User: The target is the DUF3783 domain-containing protein from Schwartzia succinivorans.

Target sequence: MAQFKEKVLLYNFTNDETVNKIKSICRKMNIENQIVPFENWNQKIGFLLGRRGFLPAKDSEGENFNFSDEVLIFVHLKDKRLDKFLSNLKLENVPVIKYKAVVTPFNIMWSLRRLCETMHKEHGAVQEGKKTTDG

Starting minibinder: MKLEGFSKEELRKIILKLYLKQFKELFEEYKEKVKEKKGSFSKKAKKEFLEAFRDLFKDFIEYSKNNLEPIIYIR

Modelled complex:
Amino acid sequence: MAQFKEKVLLYNFTNDETVNKIKSICRKMNIENQIVPFENWNQKIGFLLGRRGFLPAKDSEGENFNFSDEVLIFVHLKDKRLDKFLSNLKLENVPVIKYKAVVTPFNIMWSLRRLCETMHKEHGAVQEGKKTTDG
Amino acid sequence: MKLEGFSKEELRKIILKLYLKQFKELFEEYKEKVKEKKGSFSKKAKKEFLEAFRDLFKDFIEYSKNNLEPIIYIR
Repeated sequence: MAQFKEKVLLYNFTNDETVNKIKSICRKMNIENQIVPFENWNQKIGFLLGRRGFLPAKDSEGENFNFSDEVLIFVHLKDKRLDKFLSNLKLENVPVIKYKAVVTPFNIMWSLRRLCETMHKEHGAVQEGKKTTDG
Repeated sequence: MKLEGFSKEELRKIILKLYLKQFKELFEEYKEKVKEKKGSFSKKAKKEFLEAFRDLFKDFIEYSKNNLEPIIYIR
């Protein structure tokens, strides 16, 4: 049966050195990489992956998304391949990336925003630390 | 949100219901987009949508046999 290609999506990376290290690891492992522009937060994961049947979301005019943390999204990486990728991140001294998720049949239908917010909520019980604006 | 205290079987039913709702939403979006572009929604367009999502639905069914988590977190 035809298998979908392994891929890593990079979202909200602002450090060029980090991005280049991740791209280098992807190239060495023969894994595609895709830089997702910030404005695509409203798009479904399936659309970002070019999956048939997914259409672009309508414009979210006036809506704001305040999520600046780095996210890695893994597509079709088997457990051993994922483990190797993660090991390579450590070997290359890539700083810890807080949000890492695997595409599943459930979340492929989610918007990137929903994926990010769900991961943040799970992690951010601590992170939300009742977000104090006191400086 | 009111998932606490549910059995694994109950959770599977809830998640399937949510999945089918999302699938229906995608179909309605597709139908509306086709109507905007072509003026109507043909049998061919419906067939194309169903073919595009057949594999996704099969993947969901297989995945849900052993996994009820929408996200697999990496530690």

Model: Binding has not been measured, so every structure and effect described here is a computed prediction.

User: What does Pro70Gln do to the binder?

Model: The calculation is indifferent to it. In the binder's loop, Pro70 rests against target Phe106 and Trp110, and its backbone hydrogen-bonds to target Thr104 and Asn107. Glutamine keeps none of this, and the binder shifts. New contacts, including a salt bridge from binder Glu36 to target Lys58, may compensate. The starting design remains the current lead.

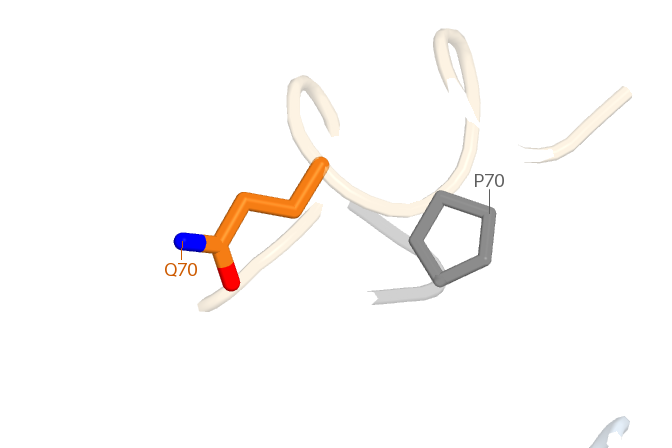
Pro70Gln, with the old binder laid onto the new pose, the old side chain gray and the new one orange; target residues, blue in close-ups, are too distant to appear. Each close-up shows one of several predicted models, with close polar atoms joined by dashes; the text goes by what most predictions agree on, which may be fewer bonds.

User: What about Tyr30Lys, in the first helix?

Model: This mutant is disfavored by the calculation and is dropped. Both side chains lie against target Leu55, so the contacts alone don't explain it. An aromatic ring may cover a leucine better than a flexible, charged chain does.

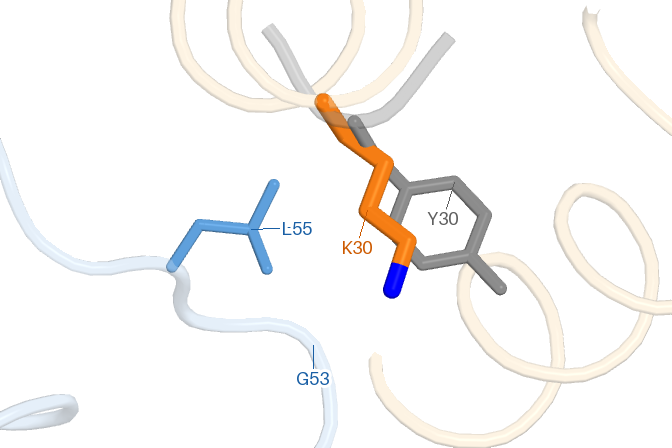
Tyr30Lys beside target Gly53 and Leu55.

User: And Tyr63Asp together with Leu68Ile?

Model: The pair comes out about level, so the current lead stays. Tyr63, in the binder's second helix, spans target Thr104, Pro105 and Phe106, whereas aspartate reaches only Pro105. The loop swap at 68 gives up a faint touch on target Phe106. New hydrogen bonds from binder Gln22 and Lys33 to the target backbone may offset the losses.

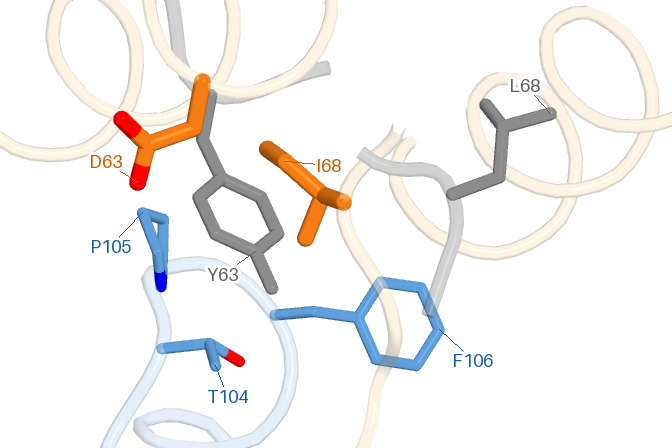
Tyr63Asp and Leu68Ile with target Thr104, Pro105 and Phe106.

User: How does Gln22Gly with Pro70Lys fare?

Model: The calculation disfavors it, and neither swap is kept. Glycine loses most of the contact that Gln22, in the binder's first helix, makes with target Met109, while lysine gives up the proline's hold on the target. The pose moves, and binder Ile71 leaves target Leu115 and Thr118. Loosening helix and loop together may be too much, though their shares can't be separated.

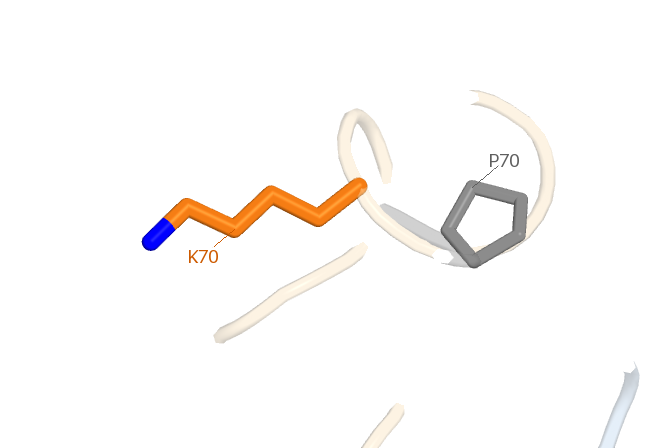
Pro70Lys, with the old binder laid onto the new pose and no target residue near enough to draw.

User: What happens with Glu69Arg?

Model: It is neither favored nor disfavored, and the current lead stands. This loop glutamate only grazes target Phe106, and arginine finds no lasting partner. Elsewhere, binder Glu36 gains a salt bridge to target Lys58 while binder Phe53 leaves target Gly53 and Phe54, possibly an even trade.

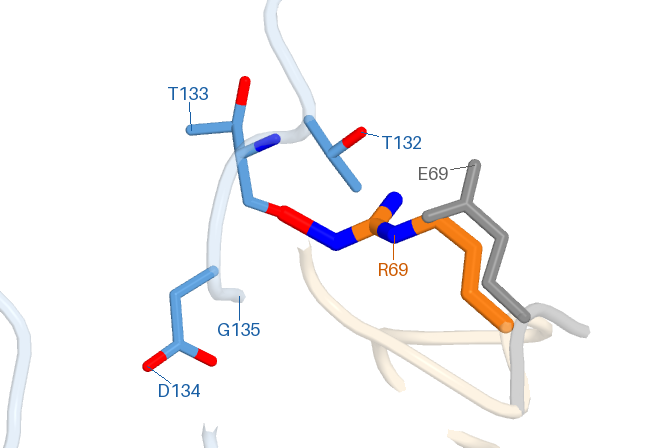
Glu69Arg with target Thr132, Thr133, Asp134 and Gly135.

User: What about Phe23Asn?

Model: Asparagine is disfavored here and is not carried forward. Old and new side chains alike only brush target Met109 from the first helix, so that contact explains little. A small polar residue may suit these greasy surroundings poorly, or support the helix less well.

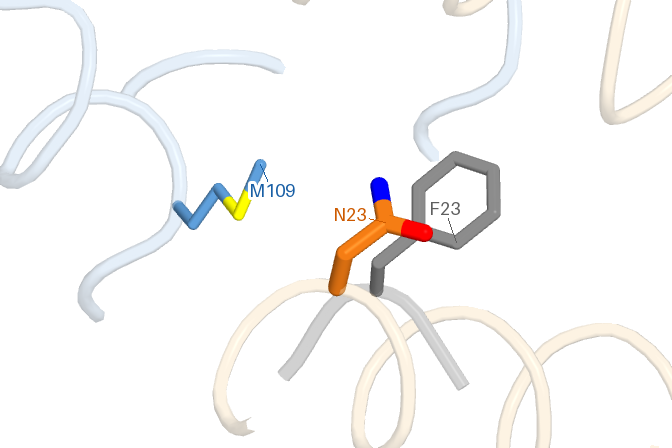
Phe23Asn beside target Met109.

User: And Phe23Ile?

Model: This swap is favored by the calculation, and the mutant becomes the current lead. Isoleucine settles against target Met109, which phenylalanine hardly reaches, suggesting that a compact hydrophobic group fits the methionine better. Binder Lys33 also gains a hydrogen bond to the backbone of target Pro56, although binder Phe53 and Leu56 lose some packing.

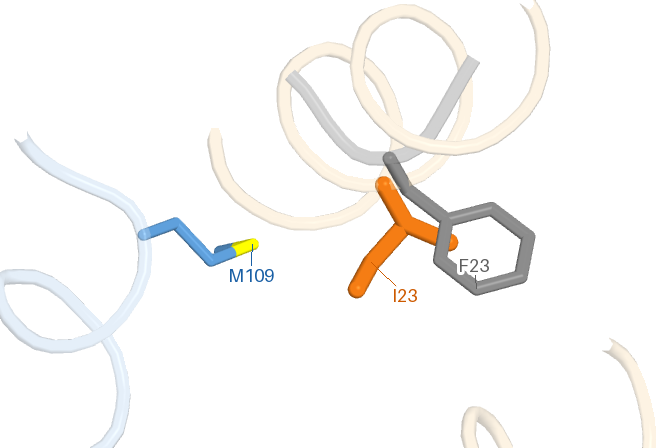
Phe23Ile beside target Met109.

User: On that background, what does Tyr63Lys do?

Model: The calculation disfavors it, so tyrosine stays. Lysine keeps target Pro105 but loses Thr104 and Phe106. Binder Phe60 also leaves Phe106, and binder Asp59 loses its salt bridge to target Arg51. Since aspartate at 63 is tolerated in an earlier pair, losing the ring may not be the whole cause; the positive charge could matter too.

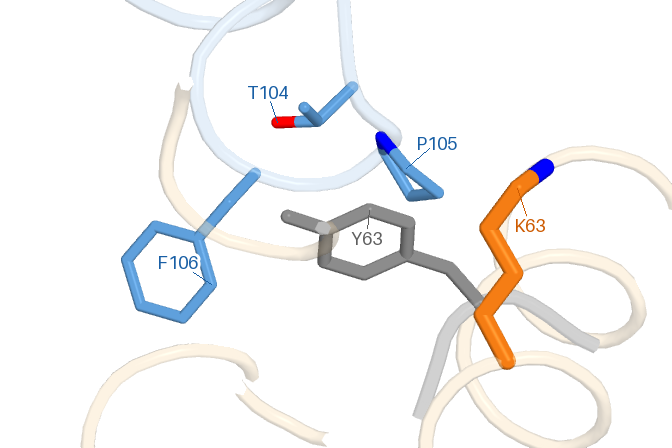
Tyr63Lys with target Thr104, Pro105 and Phe106.

User: How about Glu29Asp with Asp55Glu?

Model: The calculation strongly favors this mutant, and both swaps join Ile23 in the current lead. Binder residue 29 still forms a salt bridge with target Lys44, and binder residue 55, in the second helix, with target Arg52. The contacts don't account for so large a gain, especially as binder Lys33 now sits near the like charge of Lys44. The altered side-chain lengths may improve the bridges' geometry, but neither swap can be credited alone.

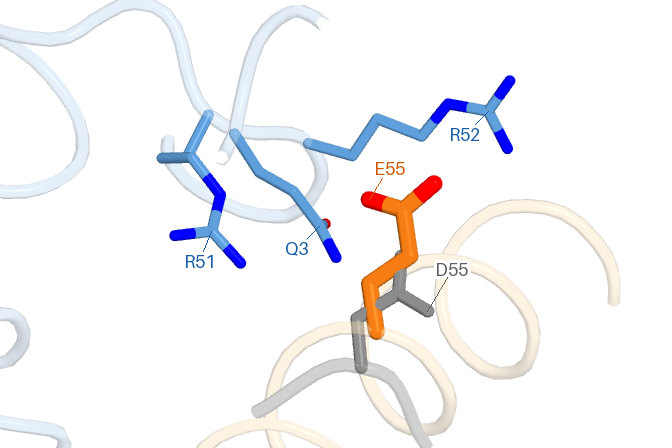
Asp55Glu with target Gln3, Arg51 and Arg52.

User: What comes of Leu11Ala with Ala52Gly?

Model: It is strongly disfavored and is set aside. Binder Ala52 sits against target Arg52, and glycine retains little of that contact. Position 11, in the first helix, has no stable target partner before or after, so any cost there probably arises within the binder's own fold.

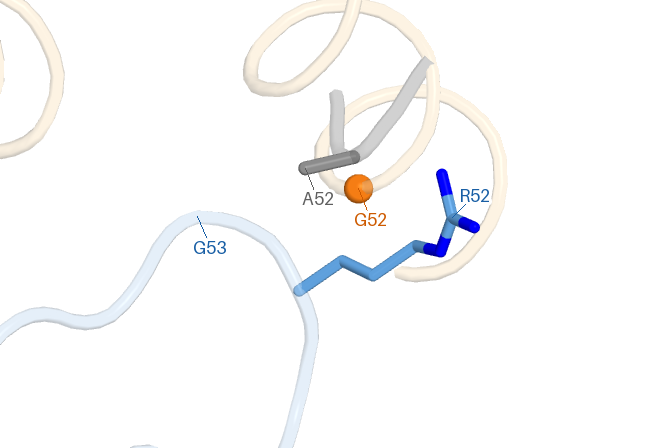
Ala52Gly beside target Arg52 and Gly53.

User: And Phe60Leu with Tyr63Val?

Model: The calculation disfavors these by a wide margin, leaving the current lead in place. Both original rings cover target Pro105 and Phe106. With the smaller side chains the binder repositions: Leu60 meets target Val103, Thr104, Pro105 and Ile108, and Val63 moves to target His76 and Lys78. The rings together may keep the second helix seated on this target loop.

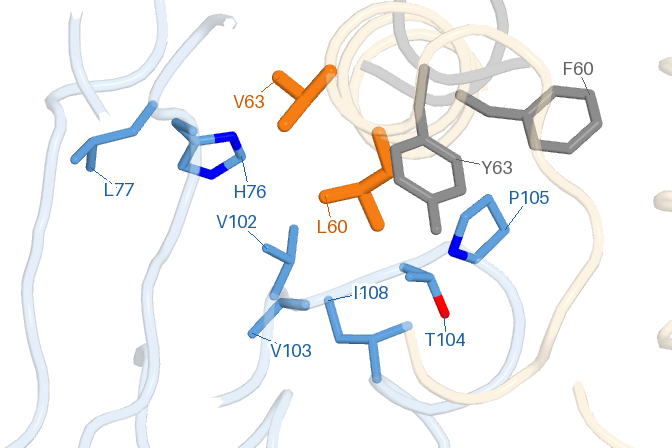
Phe60Leu and Tyr63Val, with the old binder laid onto the new pose, beside target His76, Leu77, Val102, Val103, Thr104, Pro105 and Ile108.

User: What does Tyr30Thr do?

Model: Threonine is disfavored by the calculation and is not kept. The tyrosine lies across target Gly53 and Leu55, which the shorter side chain scarcely reaches. Despite new contacts elsewhere, binder Asp29 also loses its bridge to target Lys44. Together with the lysine mutant, this suggests that position 30 benefits from a broad ring.

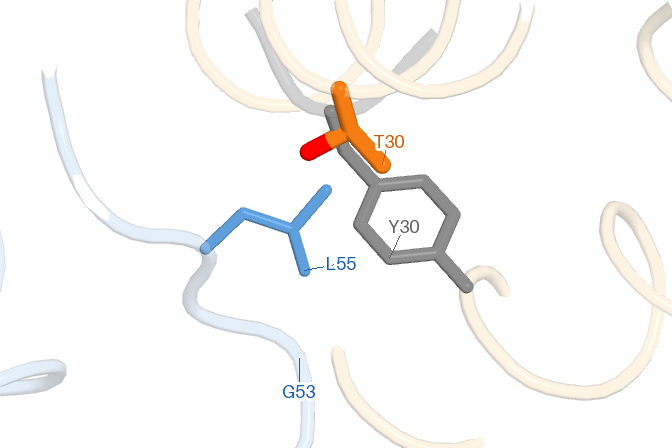
Tyr30Thr beside target Gly53 and Leu55.

User: What about Ile15Leu with Gln22Gly?

Model: The calculation has no real preference, so the current lead is unchanged. Leucine takes over the isoleucine's contact with target Phe106. Glycine loses hydrogen bonds to target Trp110 and the Phe106 backbone, along with most contact with target Met109. Those interactions seem dispensable, unless the leucine is making up for them.

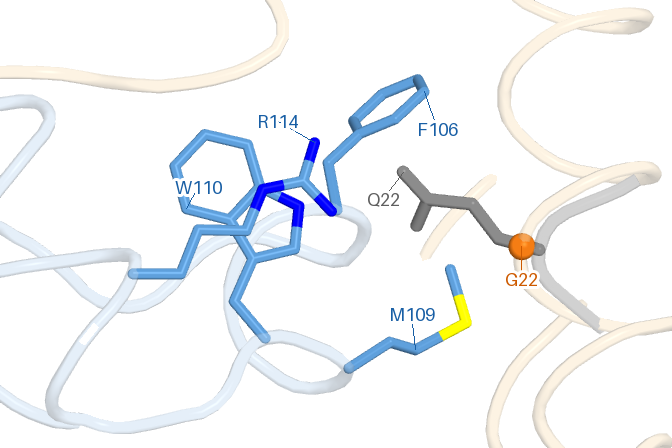
Gln22Gly with target Phe106, Met109, Trp110 and Arg114.

User: How does Glu55Trp with Phe60Met turn out?

Model: This pair is disfavored and is dropped. Tryptophan spreads over target Arg51, Arg52, Phe54 and Ile108 and hydrogen-bonds to the Arg52 backbone, but forfeits the salt bridge. Methionine keeps target Pro105 and trades Phe106 for Met109, while binder Tyr19 loses Pro105 and Met109. The added surface apparently fails to repay these losses, though either swap could be responsible.

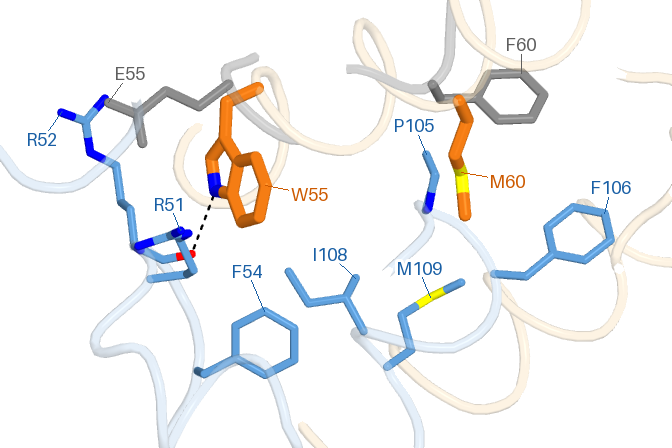
Glu55Trp and Phe60Met with target Arg51, Arg52, Phe54, Pro105, Phe106, Ile108 and Met109.

User: What does Ala52Gly do alone?

Model: The calculation disfavors it, so alanine stays. Removing the methyl group thins the contact with target Arg52, and glycine may also loosen the helix. The setback is smaller than with Leu11Ala included, which suggests that binder Leu11 matters even without touching the target.

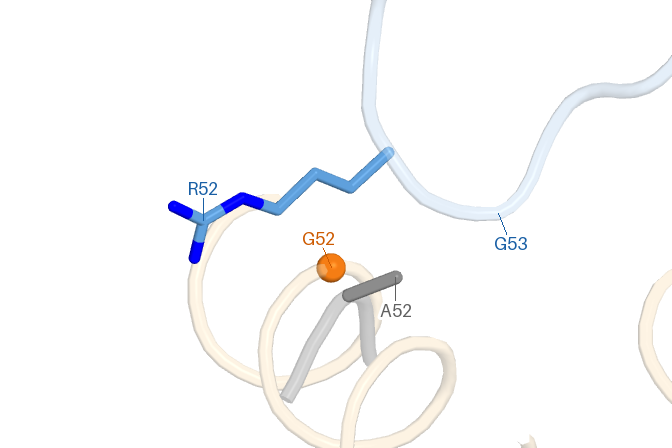
Ala52Gly with target Arg52 and Gly53.

User: And Tyr19Val with Pro70Val?

Model: That mutant is heavily disfavored and is discarded. In the current lead, Tyr19 reaches from the first helix to target Pro105, Phe106 and Met109, and Pro70 holds the same region from the binder's loop. The mutant cannot be placed reliably on the target, so its contacts are unknown. Because glutamine is tolerated at 70, losing Tyr19 is a plausible cause, but it is not isolated.

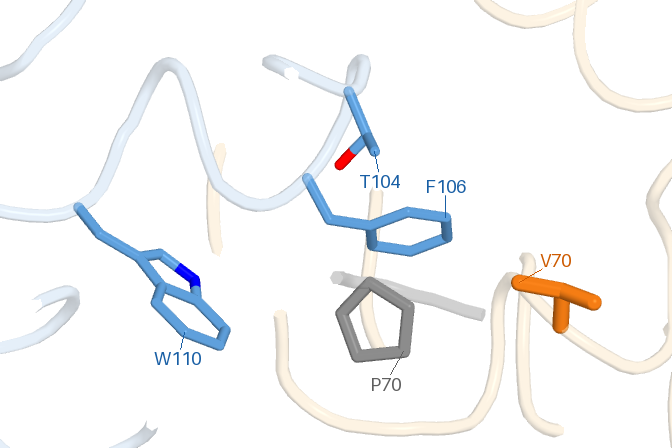
Pro70Val, with the mutant laid onto the earlier design's pose, beside target Thr104, Phe106 and Trp110.

User: What about Leu56Ala?

Model: The calculation strongly disfavors the swap, and leucine is retained. It reaches from the second helix to target Phe54, whereas alanine makes no lasting target contact. Shortening it probably leaves a hydrophobic gap beside that ring.

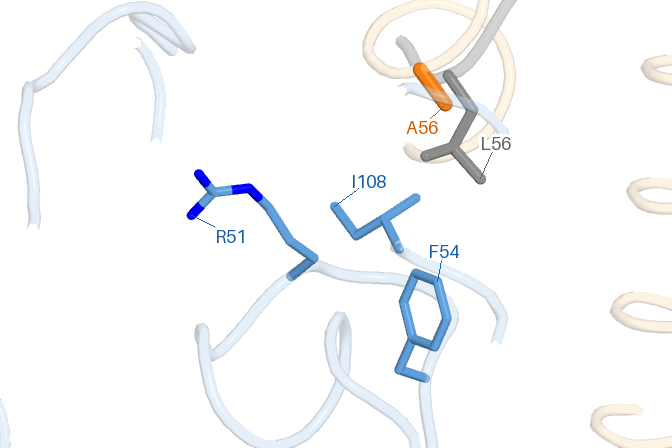
Leu56Ala with target Arg51, Phe54 and Ile108.

User: And Leu50Met?

Model: It makes no appreciable difference, and the current lead holds. Neither side chain engages the target from this spot in the second helix, and their similar greasy character probably suits the fold equally.

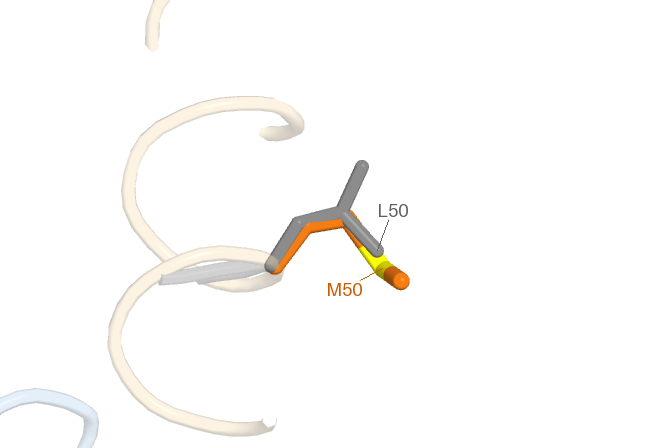
Leu50Met, with no target residue near enough to draw.

User: What happens with Glu51Asp and Ile72Val?

Model: The calculation rates the pair about even, so it is not adopted. Aspartate turns a glancing contact with target Arg52 into a salt bridge, perhaps adding little because binder Glu55 already pairs with that arginine in the current lead. In the loop, valine preserves isoleucine's contacts with target Val102 and Thr104, including the backbone hydrogen bond to Val102.

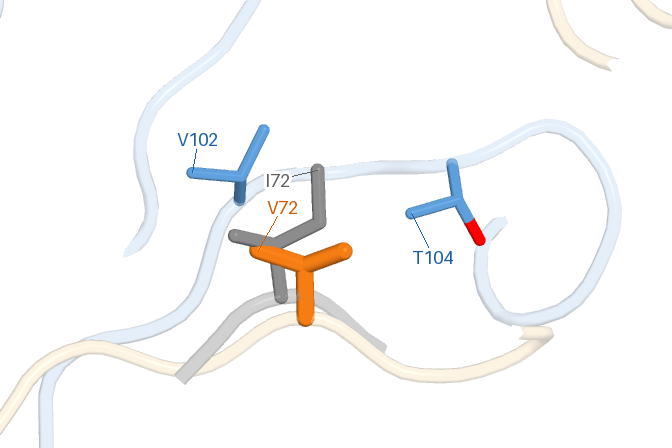
Ile72Val beside target Val102 and Thr104.

User: Which design is best overall?

Model: The one carrying Phe23Ile, Glu29Asp and Asp55Glu. The calculation strongly favors it over the start, and its interface is predicted with confidence.

Final sequence: MKLEGFSKEELRKIILKLYLKQIKELFEDYKEKVKEKKGSFSKKAKKEFLEAFRELFKDFIEYSKNNLEPIIYIR

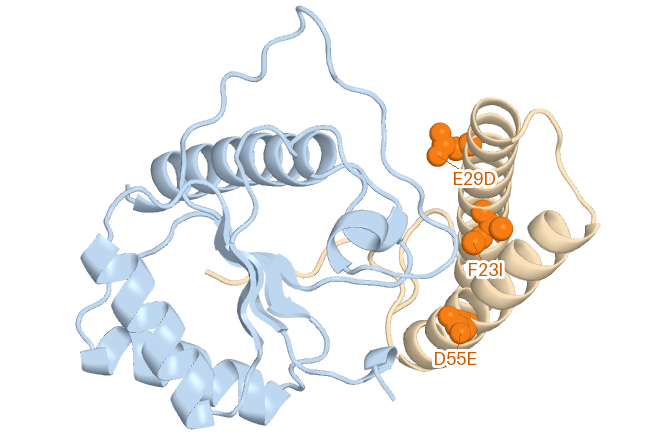
The whole final complex, with the target pale blue, the binder pale orange and the side chains changed by Phe23Ile, Glu29Asp and Asp55Glu as orange spheres.

User: What does this target want from a binder?

Model: The predictions favor hydrophobic cover for two target patches. Around target Phe54 and Leu55, that means leucine at binder position 56 and tyrosine at 30. Around target Pro105, Phe106 and Met109, it means isoleucine at 23 and probably aromatic rings at 19, 60 and 63, though evidence for the rings comes mostly from paired swaps. Acidic side chains meet target Lys44 and Arg52, with binder Asp29 and Glu55 favored as a pair. Binder residues 70 to 74 add nonpolar contacts and backbone pairing with target Lys100 and Val102, and tolerate some change at 70 and 72.

The predictions argue against shrinking binder Leu56, putting glycine at 52, placing asparagine at 23 or lysine or threonine at 30, and introducing lysine at 63. They also disfavor replacing the rings at 60 and 63 together, or changing Pro70 along with Tyr19 or Gln22. Extra contacts alone are no guarantee: the favored swaps keep a side chain's hydrophobic or acidic character and adjust its shape or reach.